Q: The target is a transposase IS200-like domain-containing protein, with this sequence: METKYKHYRNSVGNGLRNVQITTKCRYRMMRKERIATYCKVSIEEACKKHKIEIVILKVLPEHSHLMVDIPRTMSDSKLMQILKGLSAFILFRLCPNLRKRYPKGHFWSDGYFCEGVGVNDFEKVYNYIEKQEEHHGLA

The starting binder is a nanobody: EVQLVESGGGLVQPGGSLTLSCAASGFIFSINLMAWYRQAPGKKRELVAFIRRNTRANYMDSVKGRFTISRDNAKNSVYLQMNSLRAEDTAVYYCAAFIRRELRRSWGQGTLVTVSS

In silico complex, binder last:
């Protein structure tokens, strides 16, 4: 019991991250539903390839906001490489015409937000993300 | 239609144990985060524990070491084993599903747990 309990406690909750990534120059590319859908799929596929569990994902006109649960061995910098780099790679393969607008292949801005989510903050962070309105600004 | 049906609540003495069950239907159970929440009289509903298919269970500090969440994807069921119960654990316990479409959490009707001498 003690050894099993200690192993169990060491693994619980340590992988939660609150993440925001923003389009290059904060362009509102994802206000169009088709582009937002491709971005969502691209982020989901990148996460699936690397065993990153998405708790919640919102795609907003100029940024994506998500909470994820990452493997214990994954660094924040590796997470961001996957979320920004691999997702952009997949996006350009799903929507090649987007390359004409981004000839250097940089869909996401260099800046990002990534912060660990403590157990006591889970509900606050989740509700904040859940309340964000996708596709606002379309009108 | 999403349905979550809790059972297993009841009256128990301090130091006792209960197992709560939640039967789920109307969505793909195995790919969604499942959770237990509780709401004591006059208080806000609070998260107790959550579990996803590919991650370990997660617990709030107030129940760590006493409660265990588990799931059986073949039976579309999630469980909460509650041990070493205290008076402050008295609450209505709710099963919740975090459905991937980023919709609001789906809730059951709740099951009452009373811990009293």
């Amino acid at each position: 019991m003690e050894t099993k309990y200690k192993h169990y406690r060491n693994s619980v909750g340590n992988g939660l991250r609150n993440v925001q990534i923003t389009t290059k120059c904060r362009y509102r590319m994802m206000r169009k539903e088709r582009i937002a859908t491709y971005c969502k799929v691209s982020i989901e596929e990148a996460c699936k390839k690397h065993k990153i569990e998405i708790v919640i994902l919102k795609v907003l006109p100029e940024h994506s906001h998500l909470m994820v649960d990452i493997p214990r061995t994954m660094s924040d910098s590796k997470l961001m490489q996957i979320l920004k780099g691999l997702s952009a790679f997949i996006l350009f393969r799903l929507c090649p015409n987007l390359r004409k607008r981004y000839p250097k292949g940089h869909f996401w801005s260099d800046g990002y937000f990534c912060e660990g989510v403590g157990v006591n903050d889970f509900e606050k962070v989740y509700n904040y993300i859940e309340k964000q309105e996708e596709h606002h600004g379309l009108a | 239609e999403v349905q979550l049906v809790e059972s297993g609540g009841g009256l128990v003495q301090p130091g006792g144990s209960l197992t709560l069950s939640c039967a789920a239907s109307g969505f793909i159970f195995s790919i969604n985060l499942m959770a237990w929440y509780r709401q004591a009289p006059g208080k806000k509903r609070e998260l107790v524990a959550f579990i996803r298919r590919n991650t370990r269970a997660n617990y709030m500090d107030s129940v760590k070491g006493r409660f265990t969440i588990s799931r059986d994807n073949a039976k579309n069921s999630v469980y909460l084993q509650m041990n070493s119960l205290r008076a402050e654990d008295t609450a209505v316990y709710y099963c919740a599903a975090f459905i991937r479409r980023e919709l609001r959490r789906s809730w059951g009707q709740g099951t009452l747990v009373t811990v009293s001498s």

A: All structures and effects on binding described here come from computation, not from measurement.

Q: What does R56->W do in the binder's CDR2?

A: R56 lies against the target's R72, putting two positive charges close together. Predicted binding is about the same with tryptophan, so the baseline keeps arginine. W56 still rests on R72, which suggests that relieving this charge pairing is worth little by itself.

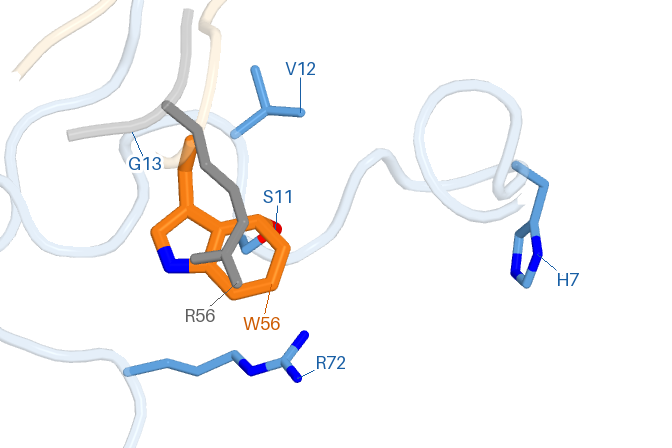
R56->W near target R72, with the old side chain in gray, the new one in orange and target residues in blue. Throughout, dashed lines are the polar contacts of just the one model drawn; the discussion ignores those that don't recur across predictions.

Q: And L103->G, in CDR3?

A: L103 only grazes the target's E130. This mutant has stronger predicted binding and becomes the baseline. G103 lightly brushes target I56, K58, Y126 and E130. Elsewhere, binder R101 gains a salt bridge to target E44, and binder M60 meets target N120. Glycine's small size and flexibility probably let the loop settle closer.

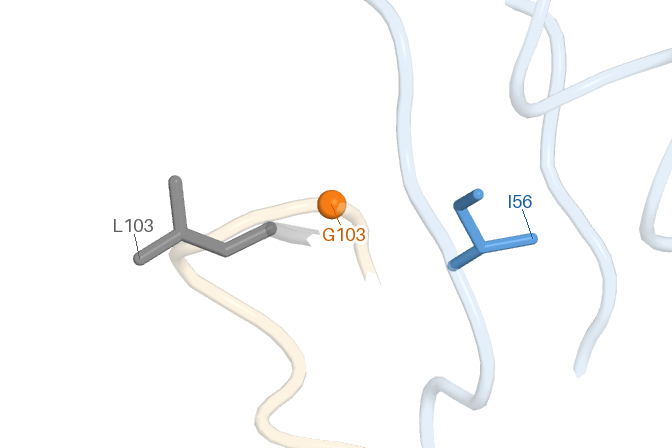
L103->G beside target I56, with the old binder laid onto the new pose.

Q: What about F98->I, in the same loop?

A: F98 sits against two aromatic residues on a target helix, F122 and Y126. Predicted binding weakens, and phenylalanine stays. Isoleucine makes only faint contact with those rings and with target V55, while binder M60 loses target N120. A shorter, branched side chain seems unable to cover the surface that the ring does.

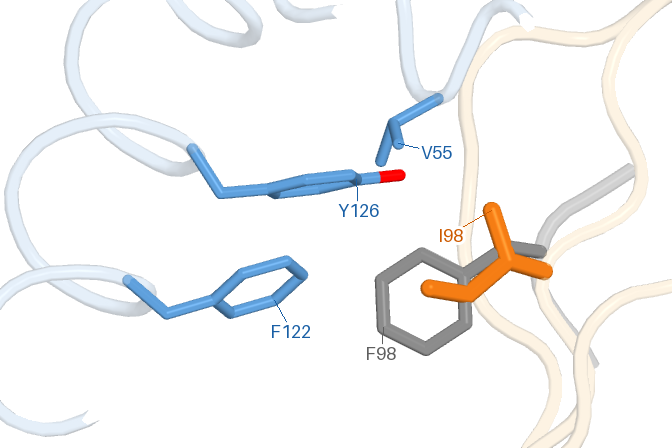
F98->I with target V55, F122 and Y126.

Q: Suppose CDR3 takes R100->A and R101->S together?

A: R100 scarcely reaches the target's I54, while R101 forms the salt bridge with E44. Predicted binding is stronger, and both substitutions enter the baseline. A100 now nestles against I54, and S101 trades the salt bridge for a backbone hydrogen bond to target K40. Binder L33 also gains contact with target V55 and F122. Less bulk may improve the loop's fit, but neither substitution can take the credit alone.

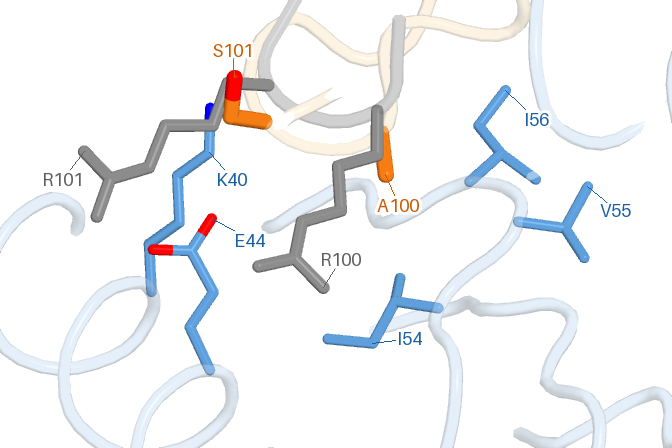
R100->A and R101->S among target K40, E44, I54, V55 and I56.

Q: How does R56->K fare in CDR2?

A: R56 still has the target's positive R72 nearby. Lysine leaves predicted binding essentially unchanged and is not adopted. It keeps the same charge next to R72, which may be why so little happens, although binder A100 loses its contact with target I54.

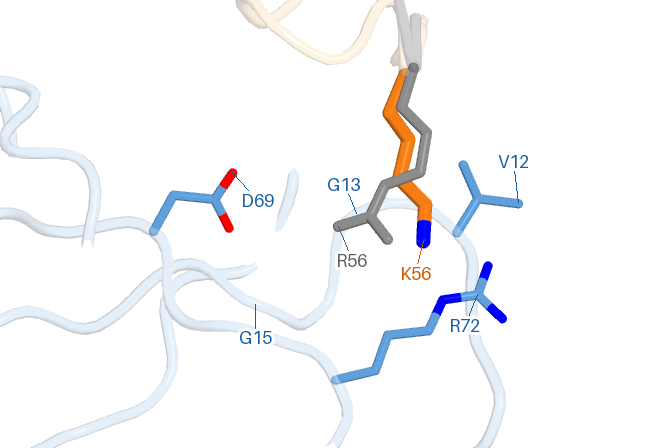
R56->K near target D69 and R72.

Q: What happens with G103->F plus R104->Y in CDR3?

A: Both old residues make backbone hydrogen bonds, G103 to the target's K58 and R104 to its Y126. Predicted binding is far weaker, so the baseline stands. F103 presses on target K40, E44, I54, I56 and L57, while Y104 hardly meets Y126. Binder L33 loses target V55 and F122, and binder A100 loses I54. The ring at 103 may make its contacts at the expense of its neighbours, though the substitution at 104 could share the blame.

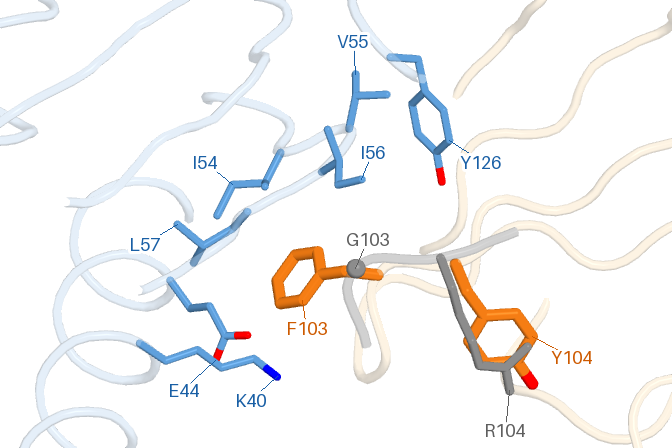
G103->F and R104->Y with target K40, E44, I54 to L57, and Y126.

Q: And R53->A, in CDR2?

A: The binder's R53 leans on the target's E53. Alanine gives stronger predicted binding and is carried forward. A53 makes a backbone hydrogen bond to that same glutamate. The arginine forms no salt bridge there despite the opposite charges, so trimming it plausibly costs little and lets the backbone approach.

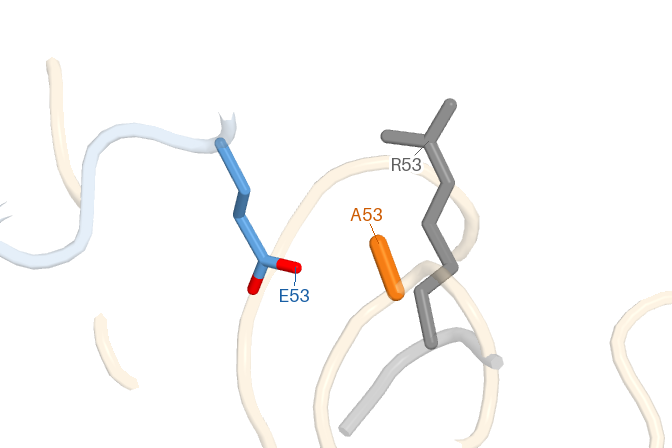
Binder R53->A beside target E53.

Q: What does R105->L do in CDR3?

A: R105 works along a target helix, forming salt bridges with E123 and E130, hydrogen bonding to N127 and lying against Y126. The mutant's predicted binding is much weaker, and arginine remains. Leucine keeps only the Y126 contact, and a new one between binder R52 and target N14 does not compensate. This acidic stretch appears to need charge and hydrogen bonding, which a hydrocarbon side chain cannot supply.

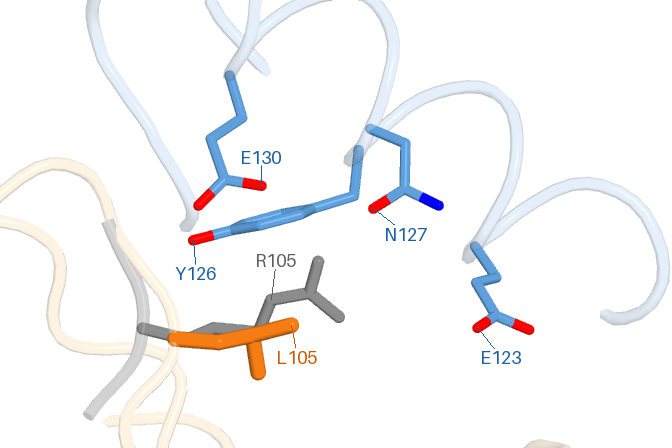
R105->L with target E123, Y126, N127 and E130.

Q: What about G103->Y on its own?

A: In the baseline, this CDR3 glycine has its backbone hydrogen bond to target K58. With tyrosine, predicted binding is weaker, so glycine is retained. Y103 contacts target K40, I56 and L57 and hydrogen bonds to E44. However, binder A100 loses target I54, and binder S101 loses its bond to K40. Bulk here probably unseats the rest of the loop, in keeping with the leucine and phenylalanine results.

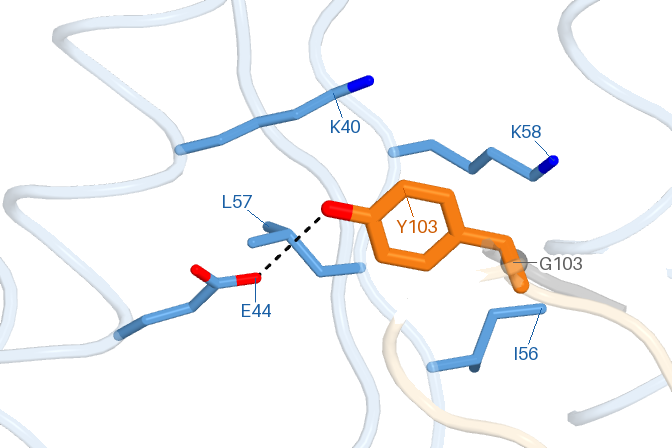
G103->Y among target K40, E44, I56, L57 and K58.

Q: How about T55->G in CDR2 with S101->R in CDR3?

A: T55 has no lasting contact with the target, and S101 has the backbone hydrogen bond to target K40. Predicted binding strengthens, making this mutant the baseline. G55 has no lasting contact either. R101 keeps the K40 bond, lies along target E44 and restores that salt bridge. Binder A100 gains contact with target V55 and a backbone-to-backbone hydrogen bond with L57, on a target strand. The salt bridge is a plausible contributor, but added flexibility at 55 could matter too.

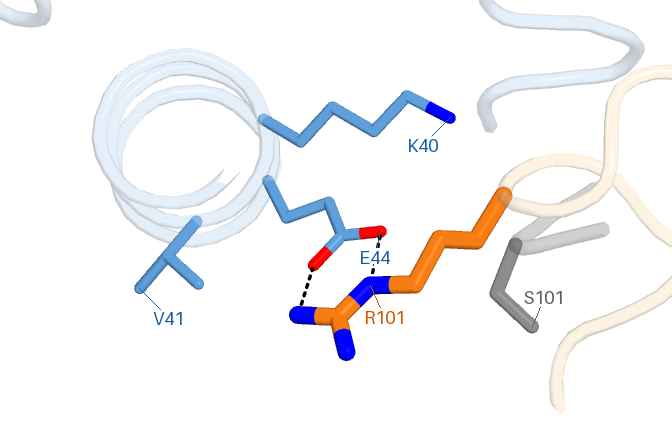
S101->R with target K40, V41 and E44.

Q: What if A53->R in CDR2 accompanies R104->K in CDR3?

A: A53 rests on target E53 and makes a backbone hydrogen bond to it, while R104 has its backbone bond to target Y126. There is no appreciable change in predicted binding, and neither substitution is kept. R53 only skims E53, as K104 does target Y126 and E130. Binder L47 gains target F122, while binder F50 and R52 lose target V119 and L16, respectively. The contacts do not explain why arginine at 53 is tolerated in this pair.

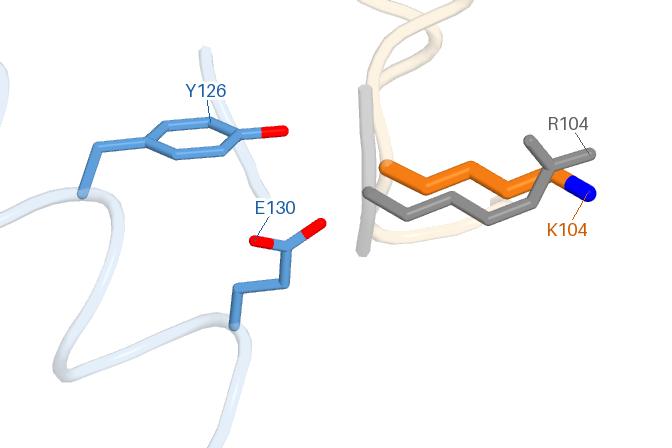
R104->K near target Y126 and E130.

Q: And F98->P in CDR3?

A: The F98 ring is still seated on target F122 and Y126. Proline makes predicted binding weaker and is set aside. P98 touches target V55 and Y126 but gives up F122. Binder A53 and A100 also lose their close fit against target E53 and V55, respectively. As with isoleucine, the likely problem is a failure to span both aromatic rings, and proline may constrain the loop as well.

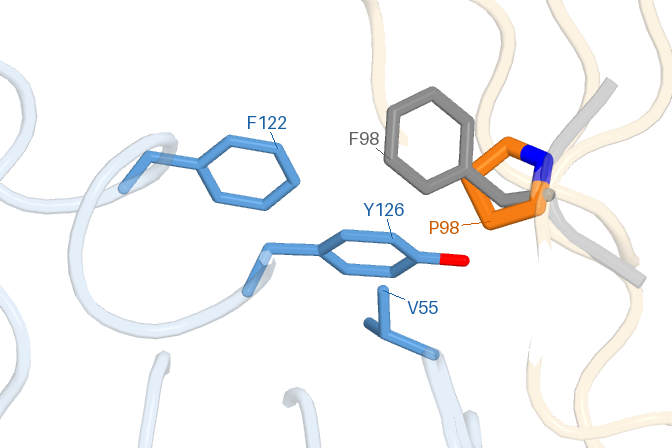
F98->P with target V55, F122 and Y126.

Q: What does A100->L do in that loop?

A: A100 fits against target I54 and V55 and pairs its backbone with that of L57. Predicted binding holds roughly level, so alanine stays. L100 retains only I54. Binder R101 loses its hold on target E44, and binder R104 loses its bond to target Y126. In return, R104 meets target E130, and binder N54 hydrogen bonds to target D69. These gains may offset the losses.

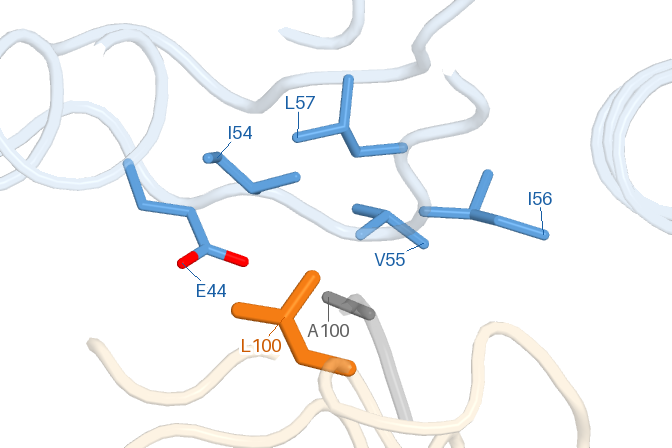
A100->L beside target E44 and I54 to L57.

Q: How does L33->A fare in CDR1?

A: L33 is in contact with the target's V55 and F122. Predicted binding is stronger with alanine, which joins the baseline. A33 itself just brushes target E53. Binder N54, however, gains a backbone hydrogen bond to E53 and a hydrogen bond to target D69. Framework L47 reaches target F122, although binder F50 loses target V119. The benefit seems indirect, with the smaller residue letting neighbouring parts of the binder sit better.

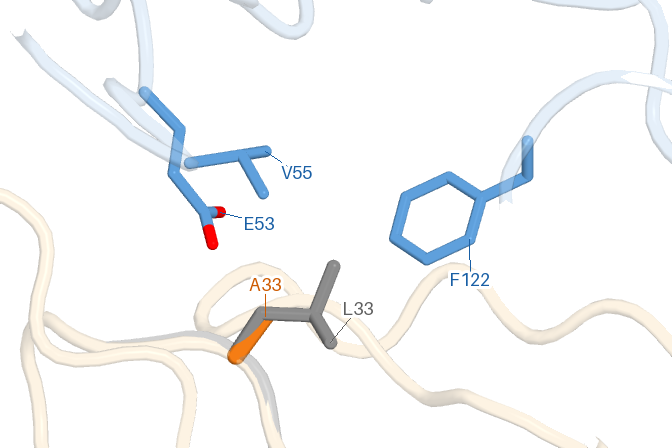
L33->A with target E53, V55 and F122.

Q: What about F98->N together with R105->N in CDR3?

A: F98 covers target F122 and Y126. R105 bridges to target E123 and E130, hydrogen bonds to N127, lies on Y126 and makes backbone bonds to Y126 and E130. Predicted binding is far weaker, and the baseline is unchanged. The binder adopts a different pose, where N98 touches target I56 and Y126 and hydrogen bonds to Y126 and the backbones of V55 and L57. N105 finds no stable partner. Losing both the ring and the charge probably removes the support for the original pose, though their shares cannot be separated.

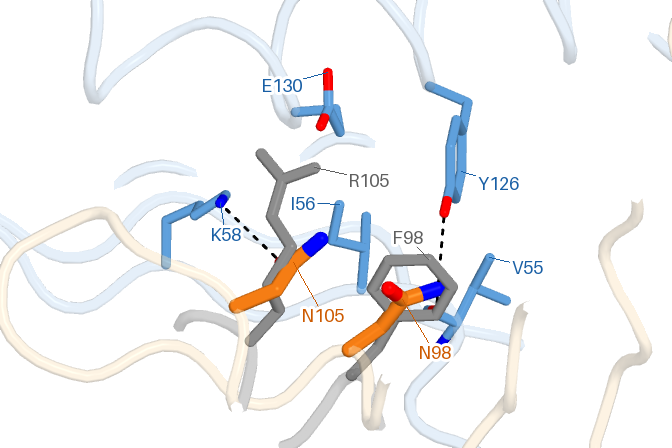
F98->N and R105->N with target V55, I56, K58, Y126 and E130, the old binder laid onto the new pose.

Q: And R105->Y alone?

A: This CDR3 arginine holds the same network with target E123, Y126, N127 and E130. Tyrosine leaves predicted binding much weaker, so arginine is kept. The mutant cannot be placed reliably on the target, leaving no new contacts to interpret. Loss of the positive charge is a likely cause, since the leucine and asparagine mutants share it.

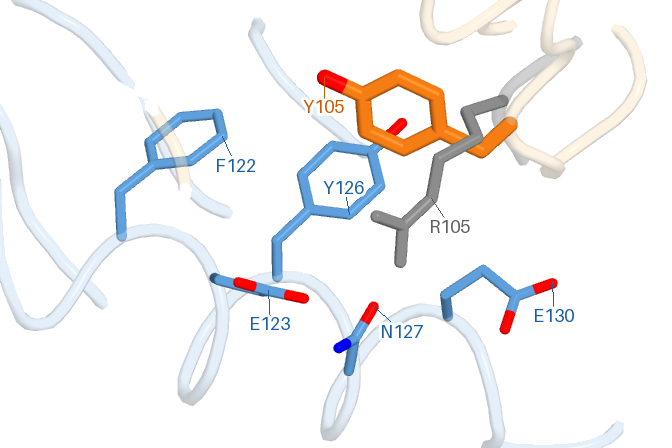
R105->Y with target F122, E123, Y126, N127 and E130.

Q: Which design comes out best overall?

A: It is the baseline carrying L33->A, R53->A, T55->G, R100->A and L103->G, with position 101 back at its starting arginine. Its predicted binding is far stronger than the starting design's, and its interface is modelled with confidence.

Its sequence is: EVQLVESGGGLVQPGGSLTLSCAASGFIFSINAMAWYRQAPGKKRELVAFIRANGRANYMDSVKGRFTISRDNAKNSVYLQMNSLRAEDTAVYYCAAFIAREGRRSWGQGTLVTVSS

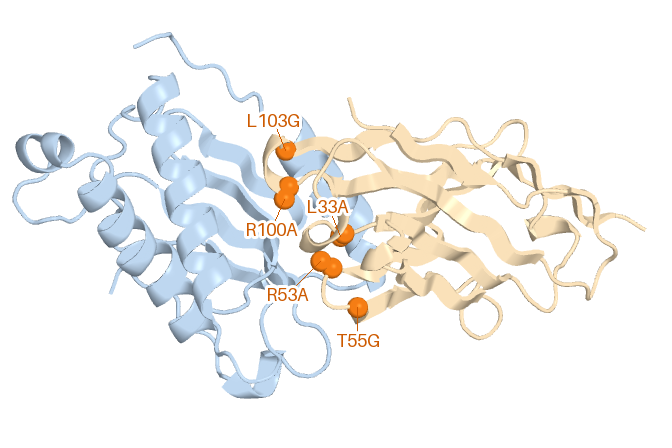
The whole final complex, with the target in pale blue, the binder in pale orange and side chains that differ from the start as orange spheres.

Q: What does this target want from a binder?

A: The predictions favor two CDR3 anchors on the same target helix: arginine at 105, pairing with E123 and E130, and phenylalanine at 98, spanning F122 and Y126. They also favor glycine at 103. Arginine at 101 complements target E44, and alanine at 100 allows backbone pairing with target L57, though leucine there does about as well.

Elsewhere on the binder, alanine is favored at 33 and, less consistently, at 53. CDR2 meets the target's acidic E53 and D69 through R52, N54 and R56, with tryptophan or lysine tolerated at 56. Binder L47, F50 and M60 cover the hydrophobic target residues L16, V119 and F122, and binder Y37 hydrogen bonds to target E123, though no mutant tests those four positions.

The predictions argue against removing the charge at 105, replacing the ring at 98 with a smaller side chain, or adding bulk at 103, where a large residue gains contacts while its neighbours lose theirs.